# Mutating a nanobody against an Intestinibacter DUF3343 protein

The target is a DUF3343 domain-containing protein from Intestinibacter, and the sequence used here may be just one domain of it.

Target sequence: MNEMYIISFNSTHQAIKCDKVFGKNEMDYAVLPTPREITQSCGISIKFSIENIDNVKEIIDENQIEYKGMYKIFKQDGKKQVEEIN

The binder is a 118-residue nanobody that starts as: QVQLVESGGGLVRPGGSLRLSCAASGSIPGIANFGWYRQAPGKQRELVARIYVIGMTFYADSVKGRFTISRDNAKNAVYLQMNSLKPEDTAVYYCNAQSASEEISIYWGQGTQVTVSS

This is the structural model for those sequences.
């Protein structure tokens, strides 16, 4: 596993709203427990594929989904790193 | 390879009940979430209910209070108890599963018909 991309949310309500909207767009995504590396977030997050990043941003903007941030989680020198990707 | 198999659909009168079942054949690594979608003729497929790996559930407003989703992890199965059925619940119901291991995987069943009619 080289890297993972997730959307985190401040509320469960917004995470579920995103789940509903992404489901309609036939886009690859999955709802996950929020990774331990991301704090001050609701307990669920959405994993997506980076090749869809522009589509993800467009859908979020069009549907006025409120999210905390988008993050890349990867390993560097054997340690997990978290990088915000906005 | 994994297949989701739905059962329990059928014809029922308004006010009646049905219980849908969905079982995964084969081994699905890391199923996080199960869901039920439905599609009525001429309409888009809509999410009816979902049960997440953390135990949280979601229901569409149109079914809230009447439908209950549950899962049995030992059997790798998900269920939808549908009570107080209305004609507008008539649709093909699809089981859905999301796996989020290394790669994102989404699985769909073939669908089971539910018809609510006098």
């Amino acid at each position: 596993m080289n890297e993972m991309y997730i959307i985190s949310f401040n509320s469960t309500h917004q995470a579920i709203k995103c789940d509903k909207v992404f489901g309609k767009n036939e886009m690859d995504y999955a709802v996950l427990p929020t990774p331990r590396e991301i704090t001050q977030s609701c307990g669920i997050s959405i994993k997506f594929s980076i090749e869809n990043i522009d589509n993800v941003k467009e859908i979020i903007d069009e549907n006025q989904i409120e999210y905390k941030g988008m993050y890349k989680i990867f390993k560097q020198d054997g340690k997990k790193q978290v990088e915000e990707i906005n | 390879q994994v297949q989701l198999v739905e059962s329990g659909g059928g014809l029922v009168r308004p006010g009646g009940s049905l219980r849908l079942s969905c079982a995964a054949s084969g081994s699905i690594p890391g199923i996080a979430n199960f869901g039920w979608y439905r599609q009525a003729p001429g309409k888009q497929r809509e999410l009816v209910a979902r049960i997440y790996v953390i135990g949280m559930t979601f229901y569409a407003d149109s079914v809230k209070g009447r439908f209950t989703i549950s899962r049995d992890n030992a059997k790798n199965a998900v269920y939808l108890q549908m009570n107080s059925l209305k004609p507008e619940d008539t649709a093909v119901y699809y089981c859905n599963a999301q796996s989020a291991s290394e790669e994102i995987s989404i699985y769909w069943g073939q669908g089971t018909q539910v018809t609510v009619s006098s």

The site on the target spans a helical face bearing Thr12, Ile16, Asp19 and Lys20, strand residues Ala30 to Pro33, Ile44 and Lys47, and loop residues including Asp28, Tyr29 and Phe48. The nanobody's CDR2 lies against the helix and neighbouring strands, CDR1 meets the backbone of target Val31, and CDR3 covers the region around target Tyr29 and Lys47. Numbering is sequential along each chain and follows no antibody scheme.

All structures and binding outcomes here are computed, and none has been measured. Each trial mutates the working design, meaning the best so far, and is compared with it.

## Trial 1: R50K and I104V

In the R50K/I104V variant, the predicted interaction with the target is greatly weakened. In the starting design, Arg50 of CDR2 forms a salt bridge with target Asp19, while Ile104 of CDR3 rests against target Asp28, Tyr29, Lys47 and Phe48. Both mutations look conservative, yet the variant cannot be placed reliably on the target. Either could be responsible, and neither is kept.

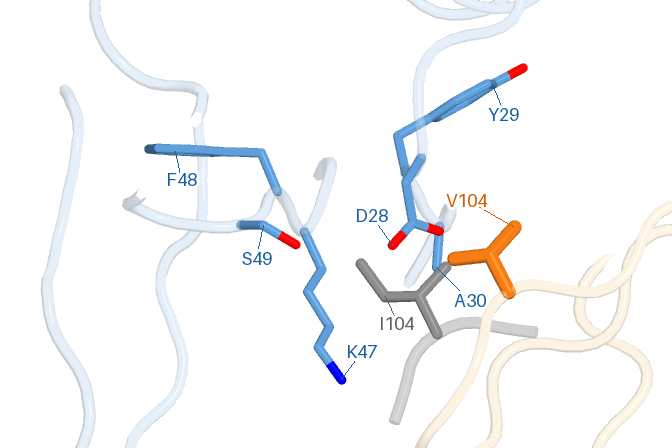
The I104V site with target Asp28, Tyr29, Lys47 and Phe48, showing the old side chain in gray, the new one in orange and target residues in blue. Each close-up shows one of several predicted models, with close polar atoms joined by dashes; some don't hold up in repeat predictions, and the text doesn't count them.

## Trial 2: E102I and I104W

The E102I and I104W mutations together compromise predicted affinity. Binder Glu102 hydrogen-bonds to target Lys47 through its backbone, which isoleucine could also do, but the swap removes a negative charge near that lysine. Tryptophan may also be too bulky for the space Ile104 occupies. With no dependable pose for the variant, both ideas remain guesses, and the starting design stays.

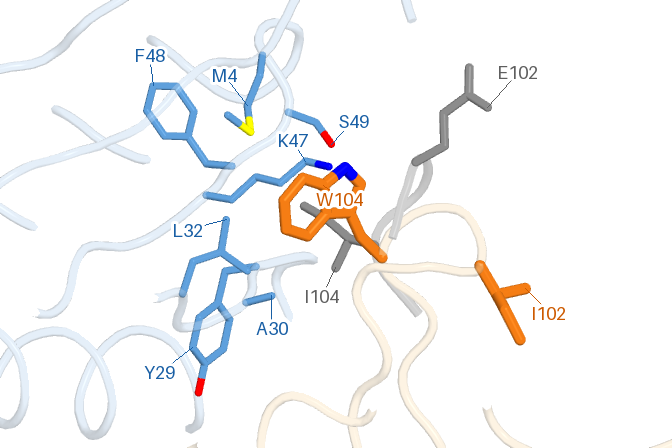
I104W and E102I laid onto the earlier design's pose, near target Tyr29, Leu32, Lys47 and Phe48.

## Trial 3: S101G and I104P

For S101G with I104P, predicted binding is lower. Binder Ser101 makes a backbone hydrogen bond to target Lys47, next to the patch Ile104 covers. Glycine loosens a backbone and proline restricts it, so together they may reshape CDR3, although the variant's placement is too uncertain to show how. The pair is dropped.

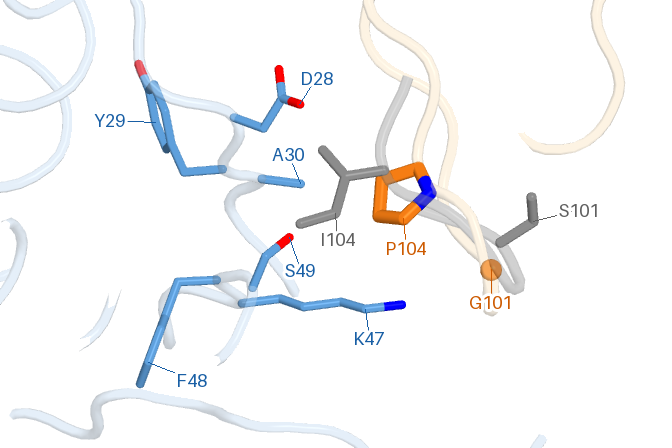
I104P and S101G laid onto the earlier design's pose, beside target Asp28, Tyr29, Lys47 and Phe48.

## Trial 4: Y52N

In the Y52N variant, the modelled interaction is severely weakened. Tyr52 of CDR2 hydrogen-bonds to target Asp19 while lying against target Val31. Asparagine is polar too, but probably too short to reach the carboxylate and too small to replace the ring's packing. No convincing complex emerges, and tyrosine stays.

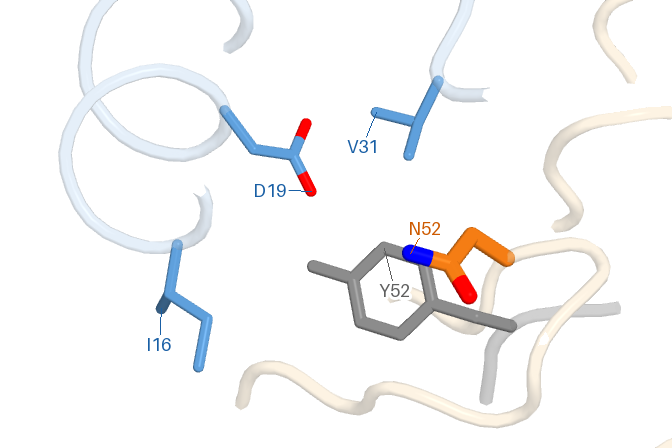
Y52N with target Ile16, Asp19 and Val31.

## Trial 5: R50K

The R50K mutation alone sharply compromises predicted affinity. Lysine keeps the charge that pairs binder Arg50 with target Asp19, yet the nanobody no longer has a well-defined pose. The likely inference is that this salt bridge depends on the reach and flat hydrogen-bonding geometry of the guanidinium group. R50K is enough to account for the loss in trial 1, leaving the effect of I104V unknown. Arginine is retained.

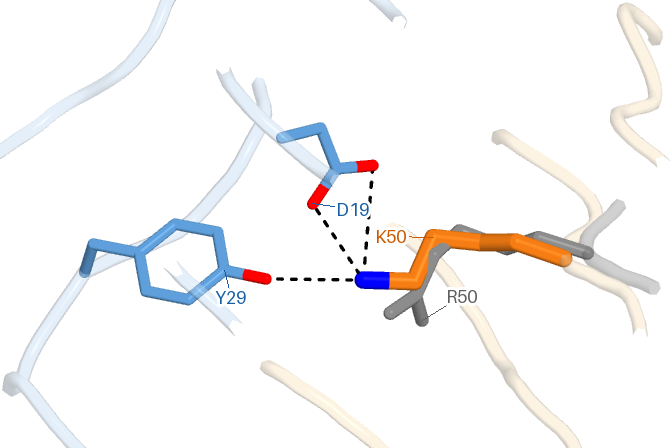
R50K with target Asp19 and Tyr29.

## Trial 6: M56L and F58Y

For M56L with F58Y, predicted binding is higher. Both CDR2 positions face the target helix. Met56 touches target Thr12 and Ile16, whereas leucine keeps only Ile16. Tyr58 preserves the phenylalanine's packing against target Ile16 and Lys20 and adds a hydrogen bond to Lys20. The new hydroxyl is an attractive explanation, though the pairing prevents assigning credit. Both mutations enter the working design.

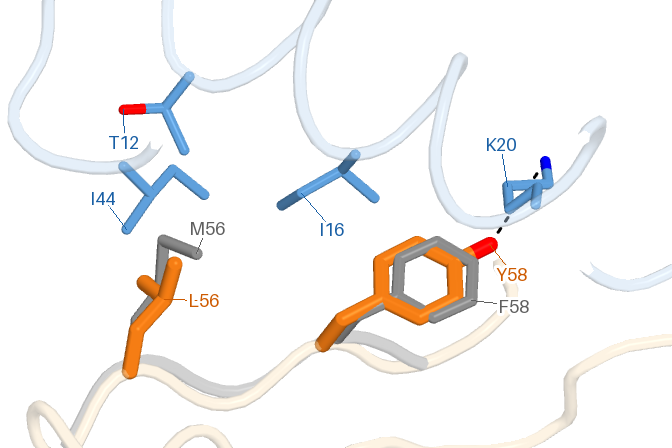
M56L and F58Y with target Thr12, Ile16, Lys20 and Ile44.

## Trial 7: S99Y and E103W

In the S99Y/E103W variant, the computed interaction is weakened. In CDR3, Ser99 only grazes target Ala30 and Glu103 has no stable partner. Tyr99 makes no lasting contact, but Trp103 reaches a new patch, hydrogen-bonding to the backbone of target Met1 and lying against Asn2, Met4, Ile73 and Phe74.

The nanobody shifts and gains framework contacts, while its Tyr52 loses packing against target Asp19, and its Val53 and Ile54 leave target Pro33. The new contacts apparently fail to repay the disruption of CDR2, and the pair is dropped.

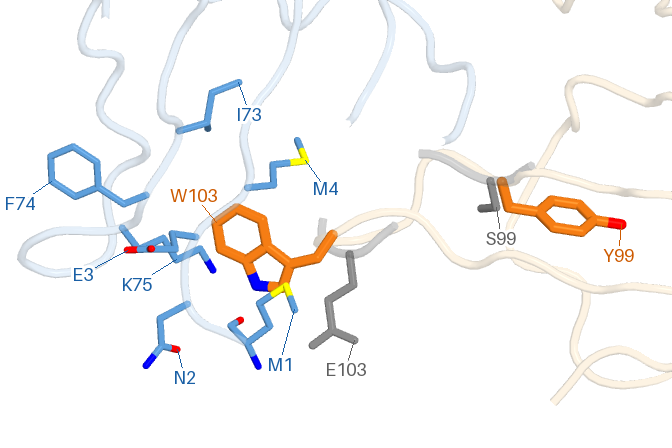
E103W and S99Y, with the old binder laid onto the new pose, near target Met1, Asn2, Met4, Ile73 and Phe74.

## Trial 8: N33G and E103G

The N33G and E103G mutations together leave predicted affinity about the same. Asn33 of CDR1 hydrogen-bonds to the backbone of target Val31, which glycine merely brushes. Meanwhile, binder Gly103 gains a backbone hydrogen bond to target Lys47, and binder Ala32 settles against target Val31 and Leu32. In CDR2, Tyr52 picks up target Ile44 as Ile54 loses target Pro33. Gains and losses may cancel, and the working design is unchanged.

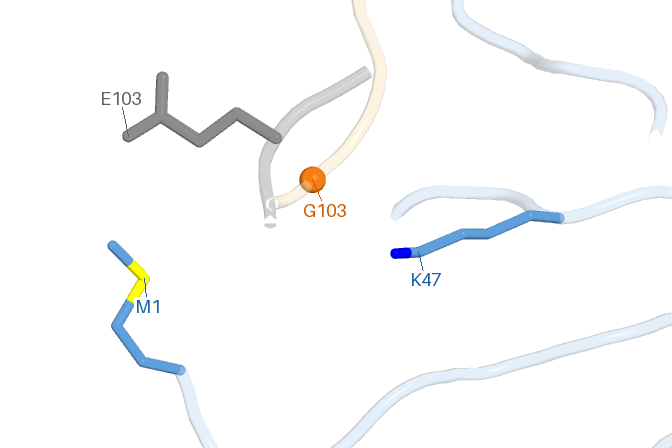
E103G with target Met1 and Lys47.

## Trial 9: L56P and S101G

For L56P with S101G, predicted binding is steady. Binder Pro56 keeps the contact with target Ile16 and adds Thr12, and Gly101 still bonds to target Lys47, an interaction that needs no side chain. Binder Val53 and Ile54 lose target Pro33 and Ile44 respectively, and Tyr58 loses its hydrogen bond to target Lys20. The contacts do not explain why those losses cost so little. Neither mutation is carried forward.

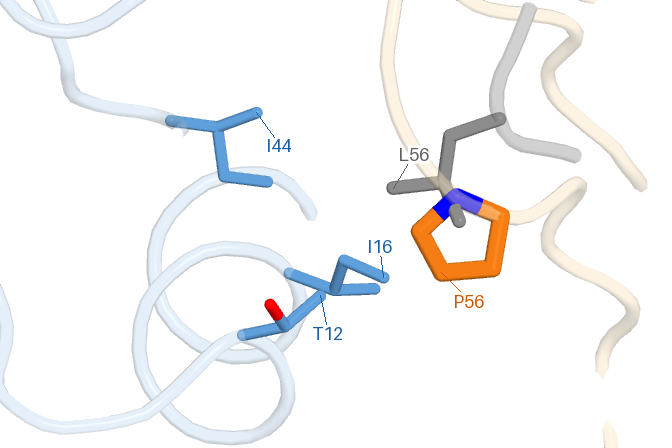
L56P with target Thr12, Ile16 and Ile44.

## Trial 10: Y58V

In the Y58V variant, the predicted interaction is weakened. Valine still touches target Ile16 but gives up both the packing and the hydrogen bond with target Lys20. A short, branched side chain seems unable to span these neighbouring turns of the helix as an aromatic ring does. The binder keeps Tyr58.

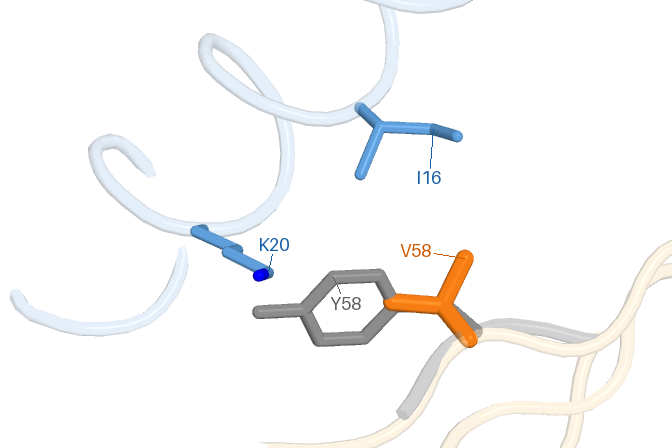
Y58V with target Ile16 and Lys20.

## Trial 11: A100Q

The A100Q mutation compromises modelled affinity. Alanine and glutamine at this CDR3 position both sit against target Leu32, so the longer side chain gains no new partner, and nearby binder Gln98 loses its packing against target Ala30. Extra polar bulk may fit poorly on this hydrophobic spot and nudge the loop away from the strand. Alanine stays.

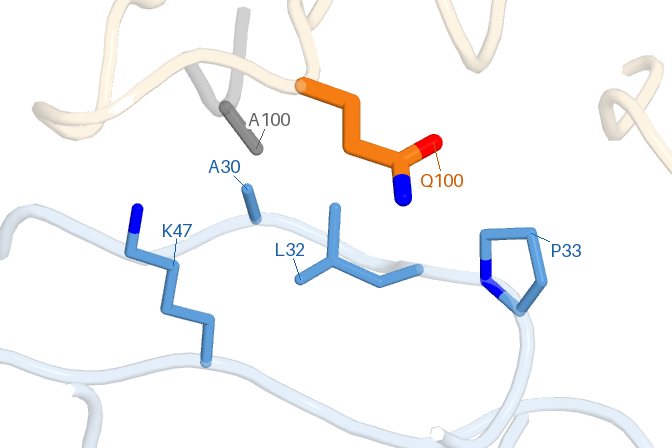
A100Q with target Ala30, Leu32, Pro33 and Lys47.

## Trial 12: N33E

For N33E, predicted binding is far lower. The amide of binder Asn33 hydrogen-bonds to the backbone of target Val31, while the glutamate variant has no trustworthy pose. Glutamate is longer, cannot donate a side-chain hydrogen bond, and would bring negative charge toward target Asp19. Since glycine is tolerated here in trial 8, albeit alongside E103G, introducing an unsuitable group may matter more than losing the amide. Asn33 remains.

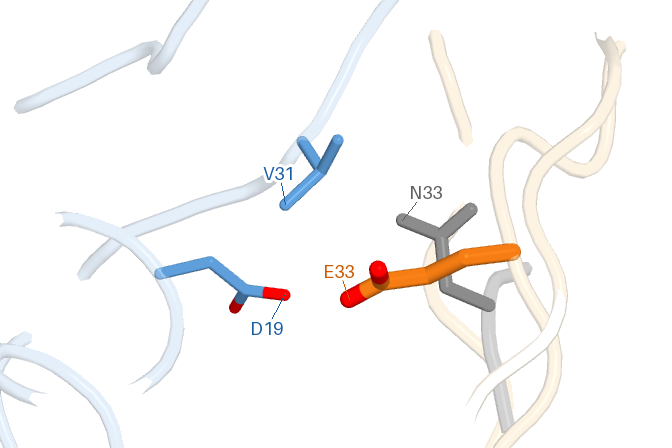
N33E with target Asp19 and Val31.

## Trial 13: E103D

In the E103D variant, the computed interaction is preserved. Neither acid at this CDR3 position holds a persistent contact with the target, so shortening the side chain while keeping its charge plausibly changes little. The working design keeps glutamate.

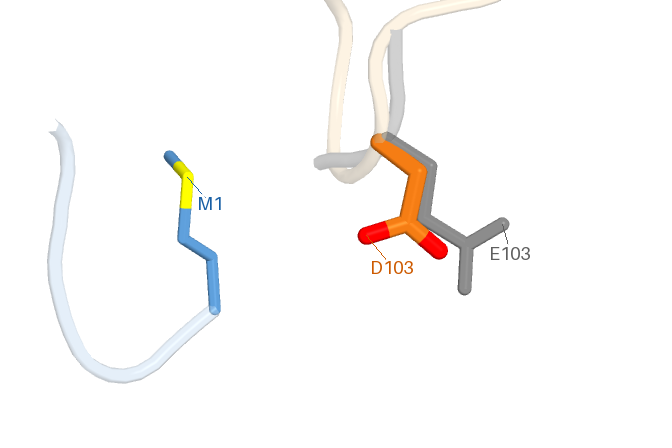
E103D with target Met1.

## Trial 14: I104P

The I104P mutation boosts predicted affinity. Direct packing would suggest otherwise, since binder Ile104 covers target Asp28, Tyr29, Lys47 and Phe48, and proline only skims Asp28. The gains lie elsewhere in CDR3: Ala100 makes a backbone hydrogen bond to target Lys47, and Ser105 bonds to target Asp28 through both backbone and side chain.

Proline may favor a loop shape that presents these groups better. Its different fate in trial 3 could reflect the accompanying S101G or the earlier CDR2 sequence. I104P joins the working design.

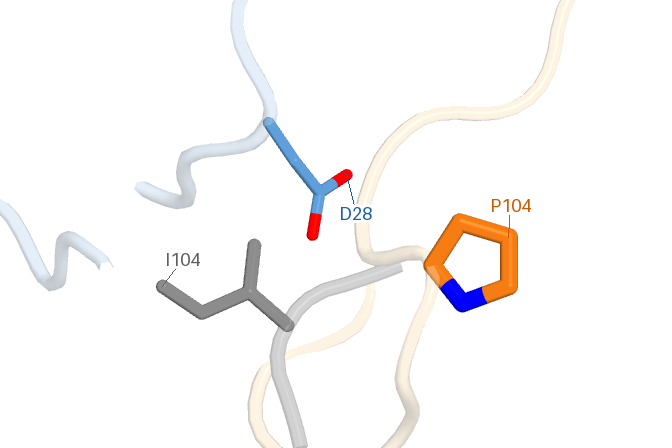
I104P beside target Asp28, with the old binder laid onto the new pose.

## Trial 15: S99D and E103P

For S99D with E103P, predicted binding is higher. Binder Asp99, like the serine, only brushes target Ala30. In the working design, Glu103 now lies close to the like-charged target Asp28, and proline removes that charge without making a stable contact itself.

Binder Gln98 gains packing against target Tyr29, while Ser101 gains a backbone hydrogen bond to target Lys47 and Glu102 settles against the same lysine. Binder Ser105 loses its bonds to target Asp28, and Leu56 loses a contact it had regained with target Thr12. Less repulsion and a stiffer loop are plausible causes, but neither mutation is tested alone. Both are carried forward.

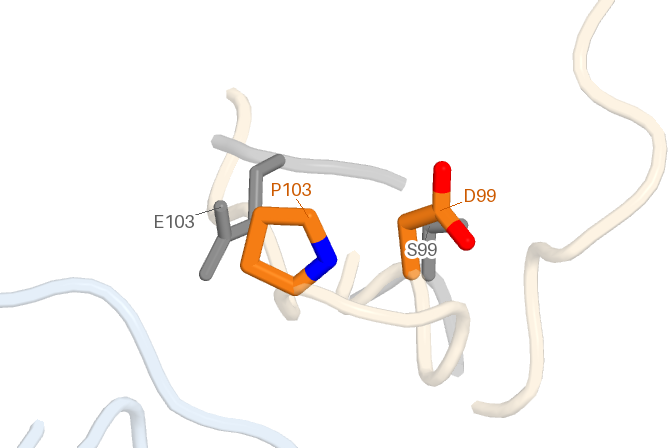
E103P and S99D, with the old binder laid onto the new pose and no target residue close enough to draw.

## Trial 16: Y52H and Q98V

In the Y52H/Q98V variant, the modelled interaction is greatly weakened. Gln98 of CDR3 hydrogen-bonds to target Asp19, Tyr29 and the Val31 backbone, and lies against Tyr29 and Ala30. Binder Tyr52 also bonds to target Asp19 while contacting Ile16 and Val31. Valine has no polar side-chain group and histidine lacks tyrosine's reach, so both could undermine this network. The variant cannot be positioned with confidence and is set aside.

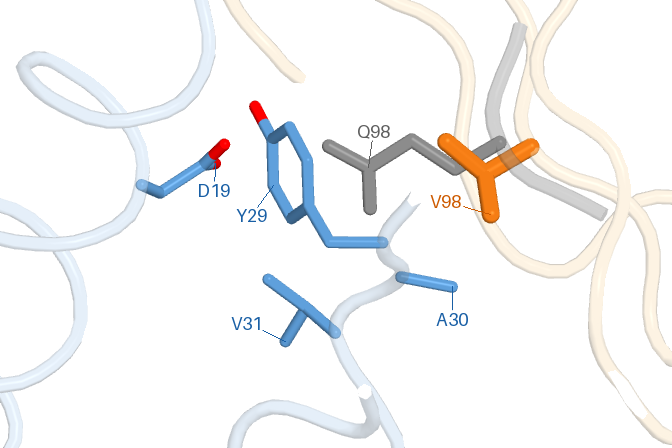
Q98V laid onto the earlier design's pose, with target Asp19, Tyr29, Ala30 and Val31.

## Trial 17: Q98K and D99L

The Q98K and D99L mutations severely compromise predicted affinity. Of the glutamine's contacts, binder Lys98 keeps only the hydrogen bond to target Tyr29, and Leu99 finds no stable partner. The nanobody shifts, gaining contacts around target Pro33, Gly43 and Ile44, while its Ala100, Glu102 and Pro104 lose interactions with target Lys47. Lysine cannot both donate and accept hydrogen bonds as an amide does, which may be the trouble, though D99L could contribute. Neither is kept.

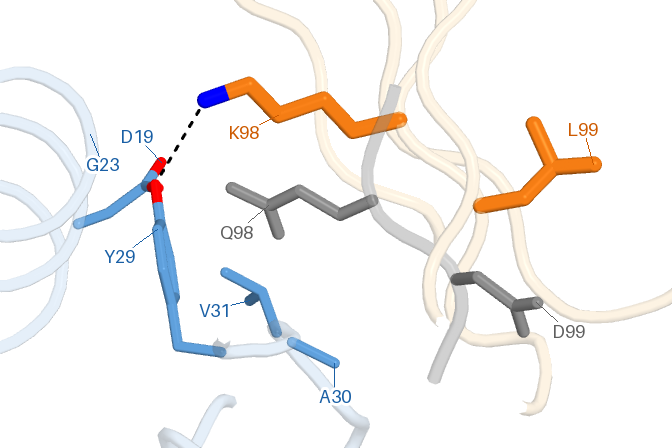
Q98K and D99L with target Asp19, Gly23, Tyr29, Ala30 and Val31.

## Trial 18: Q98M and P104Y

For Q98M with P104Y, predicted binding is far lower. Binder Met98 lies against target Ala30 and Val31 but makes none of the glutamine's hydrogen bonds. Binder Pro104, which by now nestles against target Tyr29, Lys47 and Phe48, gives way to a tyrosine that contacts target Met4 and Leu32 instead.

The pose moves and framework contacts appear, but binder Ile54 leaves target Pro33, and binder Tyr58 and Ala100 lose their hydrogen bonds to target Lys20 and Lys47. Lost polar anchoring and an altered loop shape may both contribute. The working design stands.

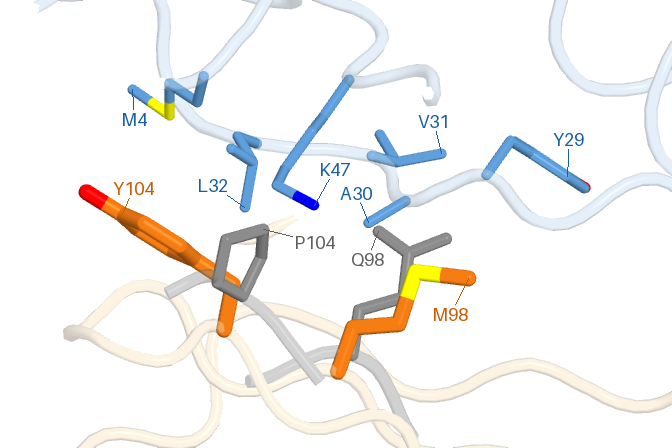
P104Y and Q98M, with the old binder laid onto the new pose, near target Met4, Tyr29, Ala30, Val31, Leu32 and Lys47.

## The final design: M56L, F58Y, S99D, E103P and I104P

The best design overall comes from trial 15. Its predicted binding is far better than the starting nanobody's, and its interface is modelled with confidence.

Final sequence: QVQLVESGGGLVRPGGSLRLSCAASGSIPGIANFGWYRQAPGKQRELVARIYVIGLTYYADSVKGRFTISRDNAKNAVYLQMNSLKPEDTAVYYCNAQDASEPPSIYWGQGTQVTVSS

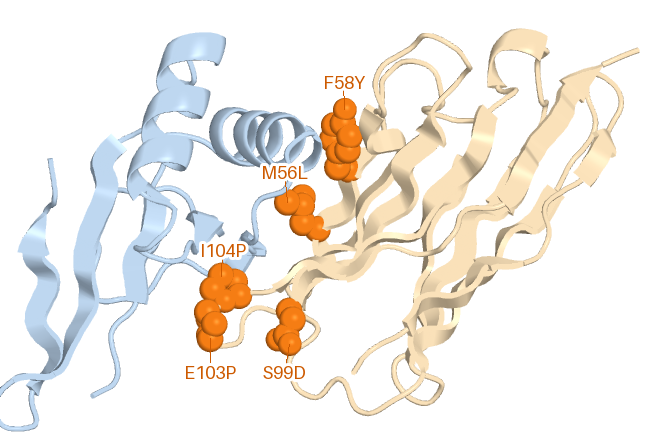
The final complex, with the target in pale blue, the binder in pale orange and side chains that differ from the start as orange spheres.

## What this target wants from a binder

The predictions favor a precise polar core around target Asp19, Tyr29 and the Val31 backbone. The binder supplies it with arginine at 50, tyrosine at 52 and amides at 33 and 98. R50K, Y52N and N33E are each very costly in the models. So is every variant lacking Gln98, although each of those carries another mutation.

Around that core, the models favor hydrophobic packing, with binder Val53 and Ile54 on target Pro33, Ile54 also on target Ile44, and an aromatic residue at 58, here tyrosine, spanning target Ile16 and Lys20. Binder position 56 appears more permissive.

In CDR3, the predictions favor a loop that offers target Lys47 the backbone of Ala100 and Ser101 and a salt bridge from Glu102. Alanine suits position 100 better than glutamine. The preferred loop has prolines at 103 and 104, with Pro104 against target Tyr29, Lys47 and Phe48, and binder Ile106 against target Asp28 and Tyr29. The changes to avoid are those that shorten the polar anchors, put acidic side chains near target Asp19 or Asp28, or add bulky aromatics to CDR3, where new contacts can come at the expense of the established pose.